# Side-chain swaps in a nanobody against a Thoeris anti-defense 2-like protein

The target was a Thoeris anti-defense 2-like domain-containing protein.

Target sequence: MTFSKAFEEVKHGKAMRLPQWNKDVSIKAQYPDEHSKMTAPYLYVESRFGRVPWKETNIELFSNDWEVVNDG

Starting nanobody, numbered sequentially along the chain: ELQLVESGGGLVQAGGSLTVSCAASGRTSSILAMGWSRQAPGKERELVAGITSGGSTDYADTVKGRFTISRDNAKNTLYLQMNSLKPEDTAMYYCAALLRERGNYLTYYWGQGTQVTVSG

Backbone model:
């Protein structure tokens, strides 16, 4: 699916990934809440070694190979 | 390419301490996160600790309070300080890094491992 379609699902609590990434690597959204000191939502890379703010590339944004996965 | 070389493993008595190191060379500026995993004989490789490029750390429950992960960015070297070692900590310890590869692959690179043996 397109980035645009996958991103809508991520805004609703799912995750998205490209097929070539390691299976545990995905993009999720973090929203501000009363326990988060963040002032705006952001996208991050979820990995076994932690969460890193996602720095997207044009190749990723223009990809049609996005997959939506359940948050898990 | 990225290369990871572990060192500092050895034989140590239960209750003792040991520091293992992982020297990274090559495409080190592309590293998003690093960590340690371990594999005991006959067991699956398990996560031990992780550290992100921003300095956030996480630990497996079995090592919390005993192990400390850290990174020296100037030397591109990852450390694991292991205190209060137990025989159950005996394993091959592997360094790994998550990085963005050419072609937008988010992938892990692994070292060859360093053996830690805890006796007593």
């Amino acid at each position: 699916m397109t980035f645009s379609k996958a991103f809508e699902e991520v805004k609703h609590g799912k995750a998205m990934r490209l097929p070539q990434w390691n299976k545990d690597v995905s993009i999720k959204a973090q929203y501000p809440d009363e326990h988060s000191k963040m002032t705006a939502p952001y996208l991050y890379v979820e990995s076994r070694f932690g969460r890193v703010p996602w720095k997207e590339t044009n190749i990723e944004l223009f990809s049609n190979d996005w997959e939506v996965v359940n948050d898990g | 390419e990225l290369q990871l070389v572990e060192s500092g493993g050895g034989l140590v008595q239960a209750g003792g301490s040991l520091t293992v190191s992982c020297a990274a060379s090559g495409r080190t500026s592309s590293i998003l996160a690093m960590g340690w995993s371990r594999q005991a004989p006959g067991k699956e490789r398990e996560l031990v600790a992780g550290i992100t490029s921003g300095g956030s750390t996480d630990y497996a429950d079995t090592v919390k309070g005993r192990f400390t992960i850290s990174r020296d960015n100037a030397k591109n070297t990852l450390y694991l300080q292991m205190n209060s070692l137990k025989p159950e900590d005996t394993a091959m310890y592997y360094c790994a890094a998550l990085l963005r590869e050419r072609g937008n692959y988010l992938t892990y690179y692994w070292g060859q491992g360093t053996q830690v043996t805890v006796s007593g």

All structures and binding outcomes here were computed rather than measured.

## 1. Positions 52 and 96

Swapping threonine 52 to histidine and alanine 96 to tryptophan was predicted to leave the nanobody a weaker binder than the starting design, the first incumbent. In that design, Thr52 in CDR2 rested against the target's Gly50 and Val52, while Ala96 in CDR3 met the target's Phe49. Both replacements brought bulky rings that may have crowded these spots, but the variant could not be placed reliably on the target, and the swaps could not be judged separately. Neither was kept.

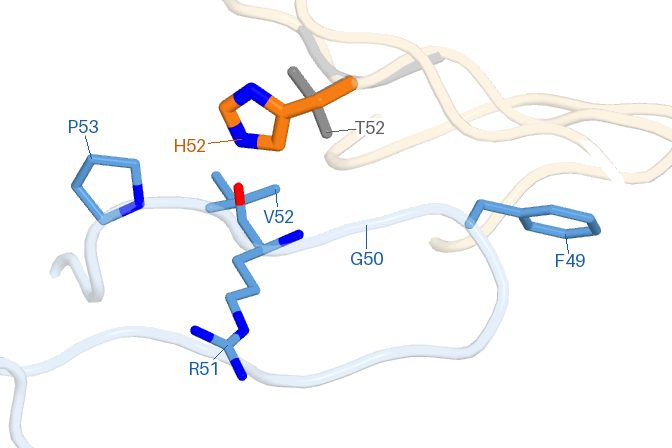
Threonine 52 to histidine, overlaid on the earlier pose, with the old side chain gray, the new one orange and target residues Phe49 through Pro53 blue. Dashes in these pictures mark polar contacts in a single prediction; some don't hold up in repeat predictions, and the text doesn't count them.

## 2. Positions 106 and 108

When the binder carried leucine 106 to methionine and tyrosine 108 to lysine, its predicted affinity fell. Both positions lay in CDR3. Leu106 had nestled against the target's Trp21, Val25 and Val45. Tyr108 had lain across the target's Asn22, Asp24, Val25, Arg48 and Phe49, hydrogen bonding to Asp24 and the Arg48 backbone. No dependable binding geometry emerged for the variant. Flexible chains may have replaced that shaped packing poorly, though either swap could have been responsible. The incumbent stayed.

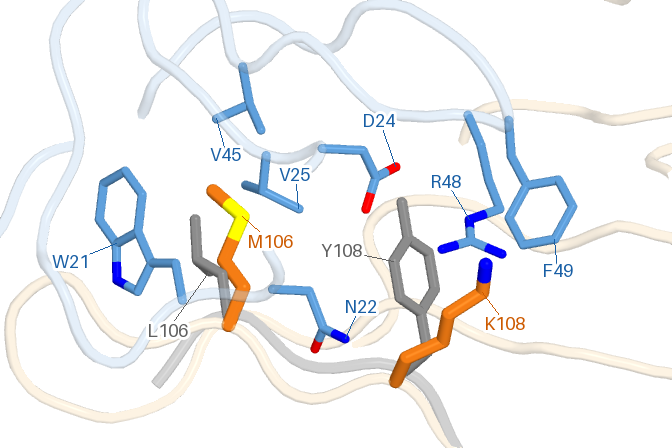
Leucine 106 to methionine and tyrosine 108 to lysine, overlaid on the earlier pose beside target residues including Trp21, Asp24, Val25 and Phe49.

## 3. Position 32

The leucine 32 to glutamine variant's modelled engagement with the target faded. Leu32, in CDR1, had only grazed the target's Val52, yet with glutamine the binder's placement became uncertain. A polar amide might have suited that greasy neighbour less well, although so light a contact explained little. Leucine was retained.

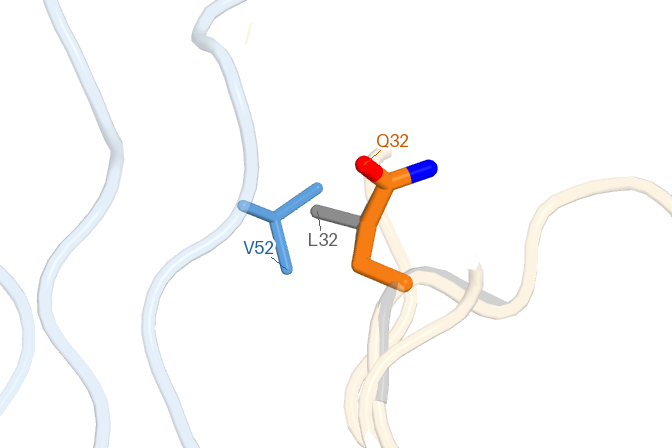
Leucine 32 to glutamine, superimposed on the earlier pose near the target's Val52.

## 4. Position 108

Swapping tyrosine 108 to isoleucine was expected to make a weaker binder. Isoleucine remained hydrophobic but had neither tyrosine's broad ring nor a hydroxyl for hydrogen bonding to the target's Asp24 and Arg48 backbone. The variant gave no trustworthy complex to inspect, but this single swap suggested that a greasy side chain alone was insufficient here. The incumbent kept Tyr108.

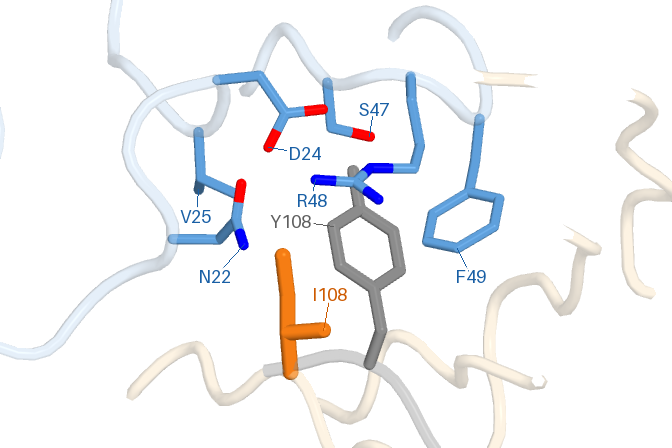
Tyrosine 108 to isoleucine, with the target's Asn22, Asp24, Val25, Ser47, Arg48 and Phe49.

## 5. Position 32

With leucine 32 changed to isoleucine, the binder's computed affinity dropped, and its orientation on the target was unresolved. Isoleucine matched leucine in size and greasiness but branched closer to the backbone. Since glutamine had also fared worse, leucine's particular shape may have mattered, either beside the target's Val52 or within CDR1 itself. The swap was discarded.

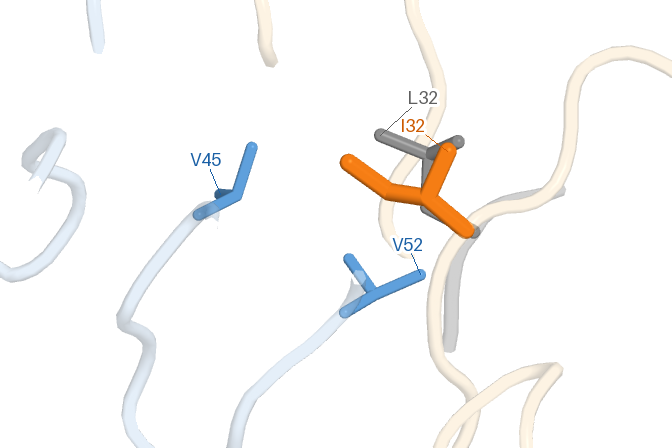
Leucine 32 to isoleucine, near the target's Val45 and Val52.

## 6. Position 52

The threonine 52 to glutamate variant was predicted to engage the target less well. Compact threonine had fitted against the target's Gly50 and Val52, neither of which offered a charged partner. Glutamate's length, or the cost of burying its charge, could have spoiled that fit, although its own contacts could not be established. The incumbent was unchanged.

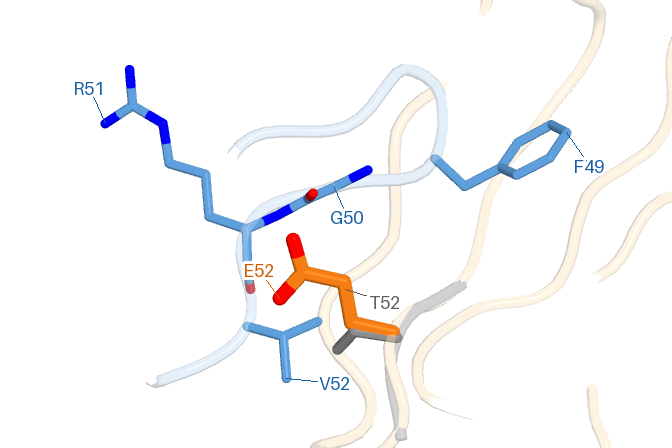
Threonine 52 to glutamate, laid over the earlier pose beside the target's Phe49, Gly50, Arg51 and Val52.

## 7. Position 96

Swapping alanine 96 to tryptophan by itself left a weaker predicted binder. Alanine's methyl group already reached the target's Phe49, so there was probably too little room for an indole ring. As in design 1, no reliable arrangement emerged, and tryptophan alone was now shown to be enough for a poorer prediction. Ala96 stayed.

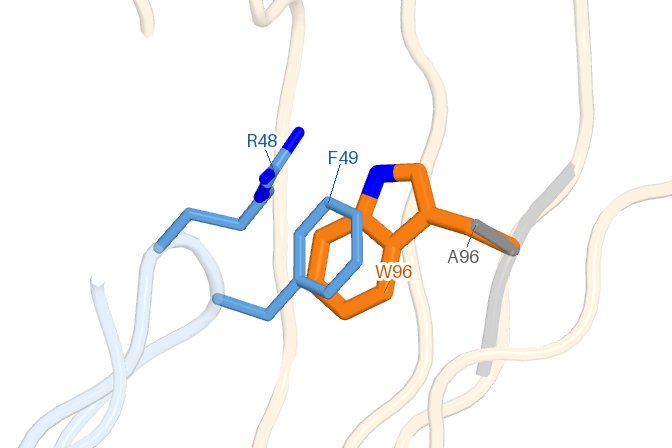
Alanine 96 to tryptophan, overlaid on the earlier pose next to the target's Arg48 and Phe49.

## 8. Position 58

When the binder carried aspartate 58 to asparagine, its predicted affinity rose sharply. Asp58 in CDR2 had made no consistent target contact, whereas Asn58 hydrogen bonded to the backbone of the target's Phe49. The likely reason was that an amide can donate a hydrogen bond, which a similarly sized carboxylate cannot.

CDR3 contacts shifted too. The backbones of binder Gly103 and Asn104 gained hydrogen bonds to the target's Thr57 and Gln20, respectively. Meanwhile, Asn104 lost its bond to target Thr57 and its packing against target Glu60, and binder Thr107 lost its bond to target Asn22. This design became the incumbent.

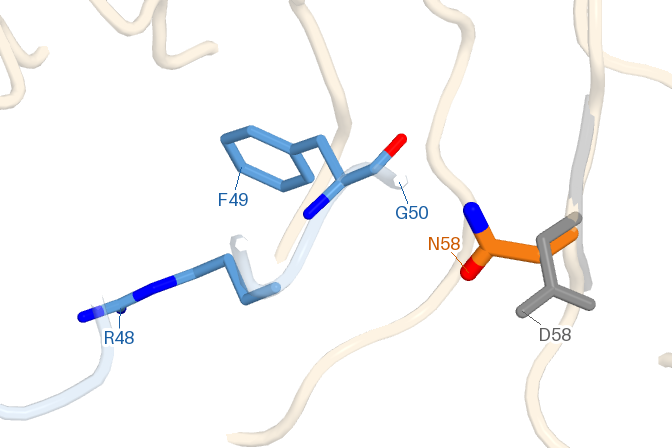
Aspartate 58 to asparagine, beside the target's Arg48, Phe49 and Gly50.

## 9. Positions 34 and 58

With methionine 34 to tyrosine and asparagine 58 to arginine, modelled engagement remained about level with the new incumbent's. Position 34 in CDR1 merely brushed the target's Phe49 with either side chain. Arg58 traded asparagine's hydrogen bond for a salt bridge to the target's Glu46, a bond to its Ser47 backbone and packing against its Phe49 and Gly50. It also approached the target's positively charged Arg51, which may have offset those gains, though the swaps were not tested apart. Neither was carried forward.

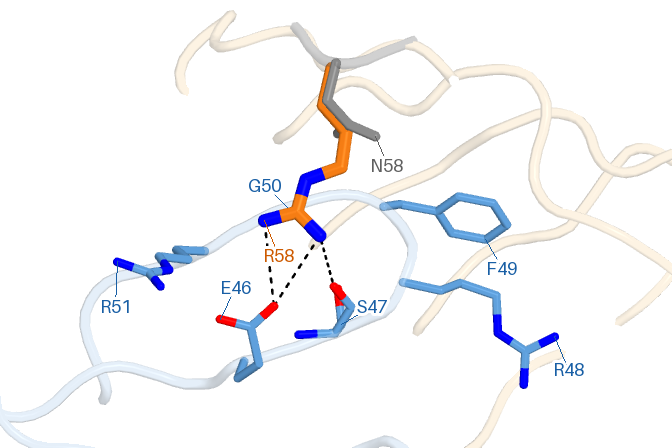
Asparagine 58 to arginine, alongside target residues Glu46 through Arg51.

## 10. Position 107

Swapping threonine 107 to lysine was predicted to leave a roughly equal binder. Thr107 in CDR3 had skimmed the target's Asn22, and lysine made similarly faint contact with Asn22 and nearby Gln20. Elsewhere, binder Ala33 settled against target Phe49 and binder Leu47 against target Arg48, without evident benefit. The position seemed peripheral enough to tolerate a long, charged chain, but the incumbent kept threonine.

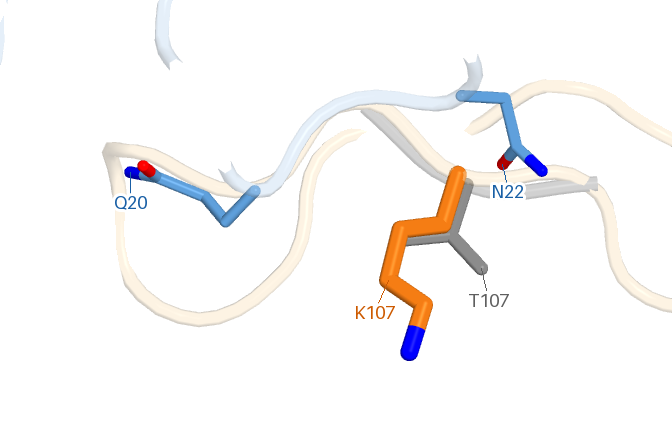
Threonine 107 to lysine, near the target's Gln20 and Asn22.

## 11. Position 98

Once leucine 98 was changed to isoleucine, the binder's computed affinity fell steeply. Leu98 in CDR3 had made only glancing contact with the target's Val25, Val45 and Ser47, and the variant had no well-defined placement. Those contacts did not explain so large a loss. Perhaps leucine supported the shape of CDR3 in a way that its isomer could not. The swap was rejected.

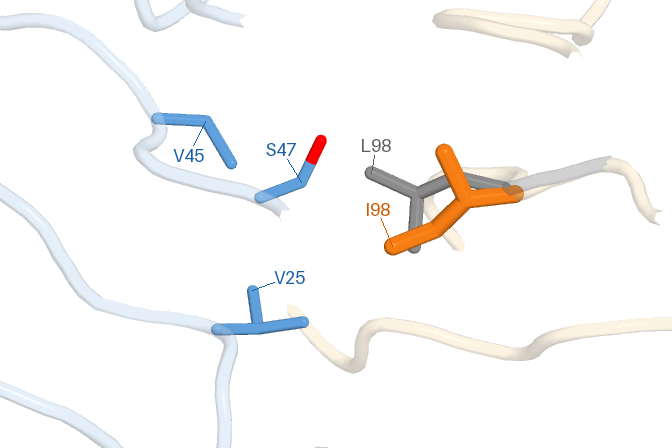
Leucine 98 to isoleucine, superimposed on the earlier pose by the target's Val25, Val45 and Ser47.

## 12. Position 98

The leucine 98 to aspartate variant's predicted engagement faded greatly, again without a credible bound arrangement. A charge beside the target's Val25 and Val45 would probably have been costly, but charge could not account for the isoleucine result. Together, the designs suggested a need for leucine's specific shape, and Leu98 remained.

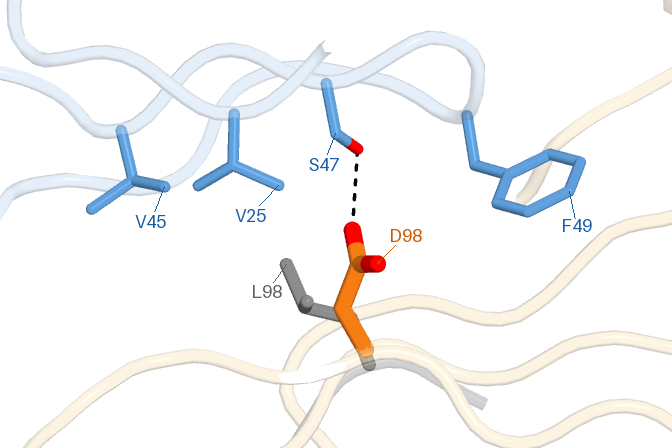
Leucine 98 to aspartate, with the target's Val25, Val45, Ser47 and Phe49.

## 13. Positions 97 and 101

Swapping alanine 97 to lysine and glutamate 101 to aspartate made a stronger predicted binder. Ala97 had lightly touched the target's Phe49, while Lys97 had no persistent target contact, and neither did the old or new residue at 101. The contacts therefore offered no explanation. An effect on CDR3 conformation or overall charge was possible, but neither swap could be credited alone. Both entered the incumbent, joining Asn58.

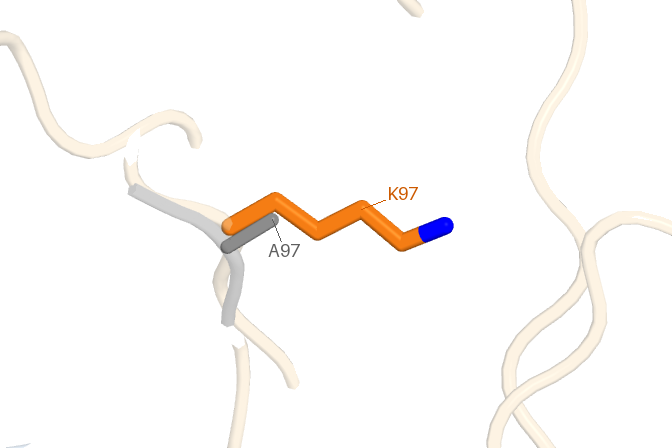
Alanine 97 to lysine, with no target residue near enough to be drawn.

## 14. Position 103

When the binder carried glycine 103 to serine, its expected affinity rose. The Gly103 backbone had hydrogen bonded to the target's Thr57, yet Ser103 made no lasting target contact, so direct interactions did not account for the gain. Serine allows fewer backbone conformations than glycine and may have steadied CDR3. This design became the incumbent.

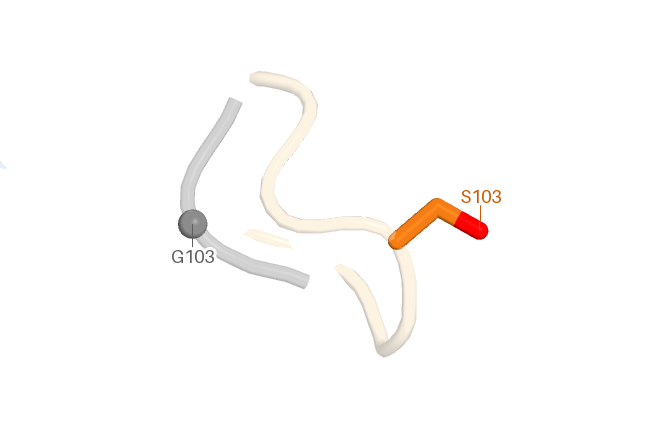
Glycine 103 to serine, with the old binder overlaid on the new pose and no target residue close enough to show.

## 15. Position 35

The glycine 35 to threonine variant's modelled engagement weakened severely. Gly35 in CDR1 had scarcely reached the target's Phe49, whereas threonine pressed against it. In exchange, binder Asn58 lost its hydrogen bond to that residue's backbone, and binder Leu32 and Thr52 lost their packing against target Val45 and Gly50, respectively. The added bulk probably wedged the surfaces apart, so a new contact cost more than it supplied. Glycine was retained.

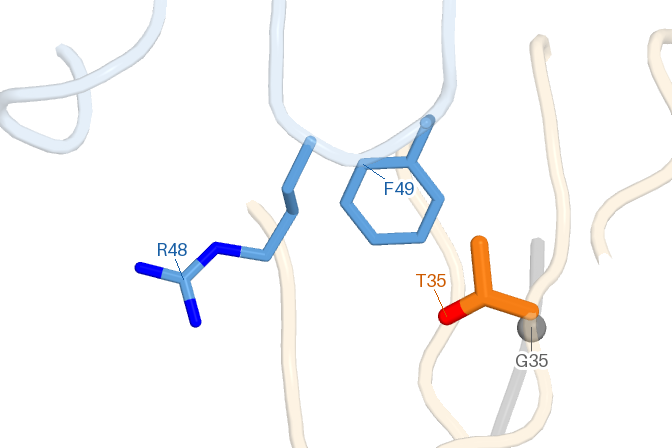
Glycine 35 to threonine, next to the target's Arg48 and Phe49.

## 16. Position 100

Swapping arginine 100 to tyrosine was predicted to leave a weaker binder. Arg100 in CDR3 had formed a salt bridge with the target's Glu60, hydrogen bonded to its Lys55 backbone and leaned on its Thr57. Tyrosine preserved the Lys55 and Thr57 contacts, hydrogen bonded to target Trp54 and Glu60, and lay against Glu60, but could not pair charges.

Hydrogen bonds also vanished between the binder's Tyr108 backbone and target Asn22, and between binder Asn104 and target Thr57, a link the incumbent had regained. These losses and the missing salt bridge apparently outweighed the additions. Arg100 stayed.

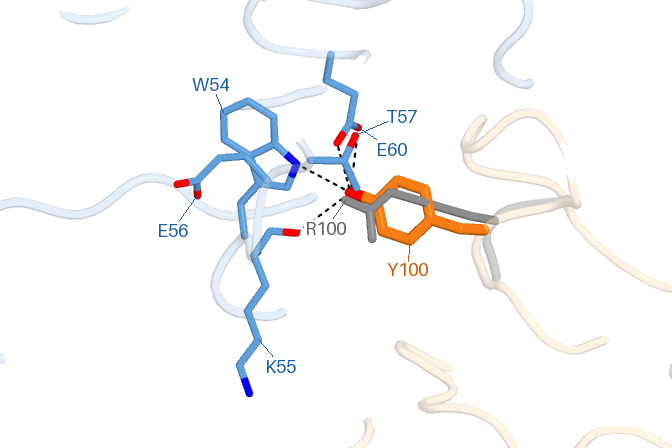
Arginine 100 to tyrosine, among the target's Trp54, Lys55, Glu56, Thr57 and Glu60.

## The resulting nanobody

Design 14 was the best overall, with a confidently modelled interface and far better predicted binding than the start. It carried aspartate 58 to asparagine, alanine 97 to lysine, glutamate 101 to aspartate and glycine 103 to serine.

Final sequence: ELQLVESGGGLVQAGGSLTVSCAASGRTSSILAMGWSRQAPGKERELVAGITSGGSTNYADTVKGRFTISRDNAKNTLYLQMNSLKPEDTAMYYCAKLLRDRSNYLTYYWGQGTQVTVSG

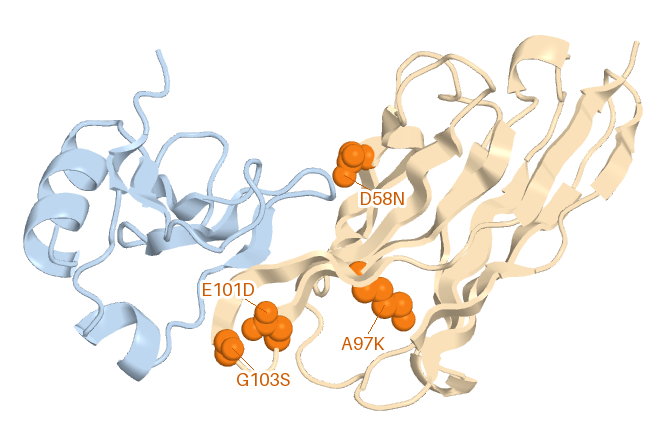
The whole final complex, with the target pale blue, the binder pale orange and side chains that differ from the start as orange spheres.

## What this target wanted from a binder

The predictions favored a close, uncrowded fit around the target's Phe49, which met the binder's Ala33, framework Leu47, Ala96 and Tyr108. Binder positions 35 and 96 fared best small, position 52 as compact threonine, and position 58 with a hydrogen bond donor such as asparagine in place of aspartate.

In CDR3, they favored Tyr108's ring and hydroxyl, hydrophobic Leu106 against the target's Trp21, Val25 and Val45, and positive Arg100 opposite the target's Glu60. Binder Ser103 and the pairing of Lys97 with Asp101 were also preferred, probably for indirect reasons.

The predictions argued against adding bulk at binder positions 35 and 96, putting glutamate at 52, or giving up the charge at 100 or the tyrosine at 108. They also favored keeping leucine at 32 and 98, where even isoleucine lowered computed affinity despite the light contacts it replaced.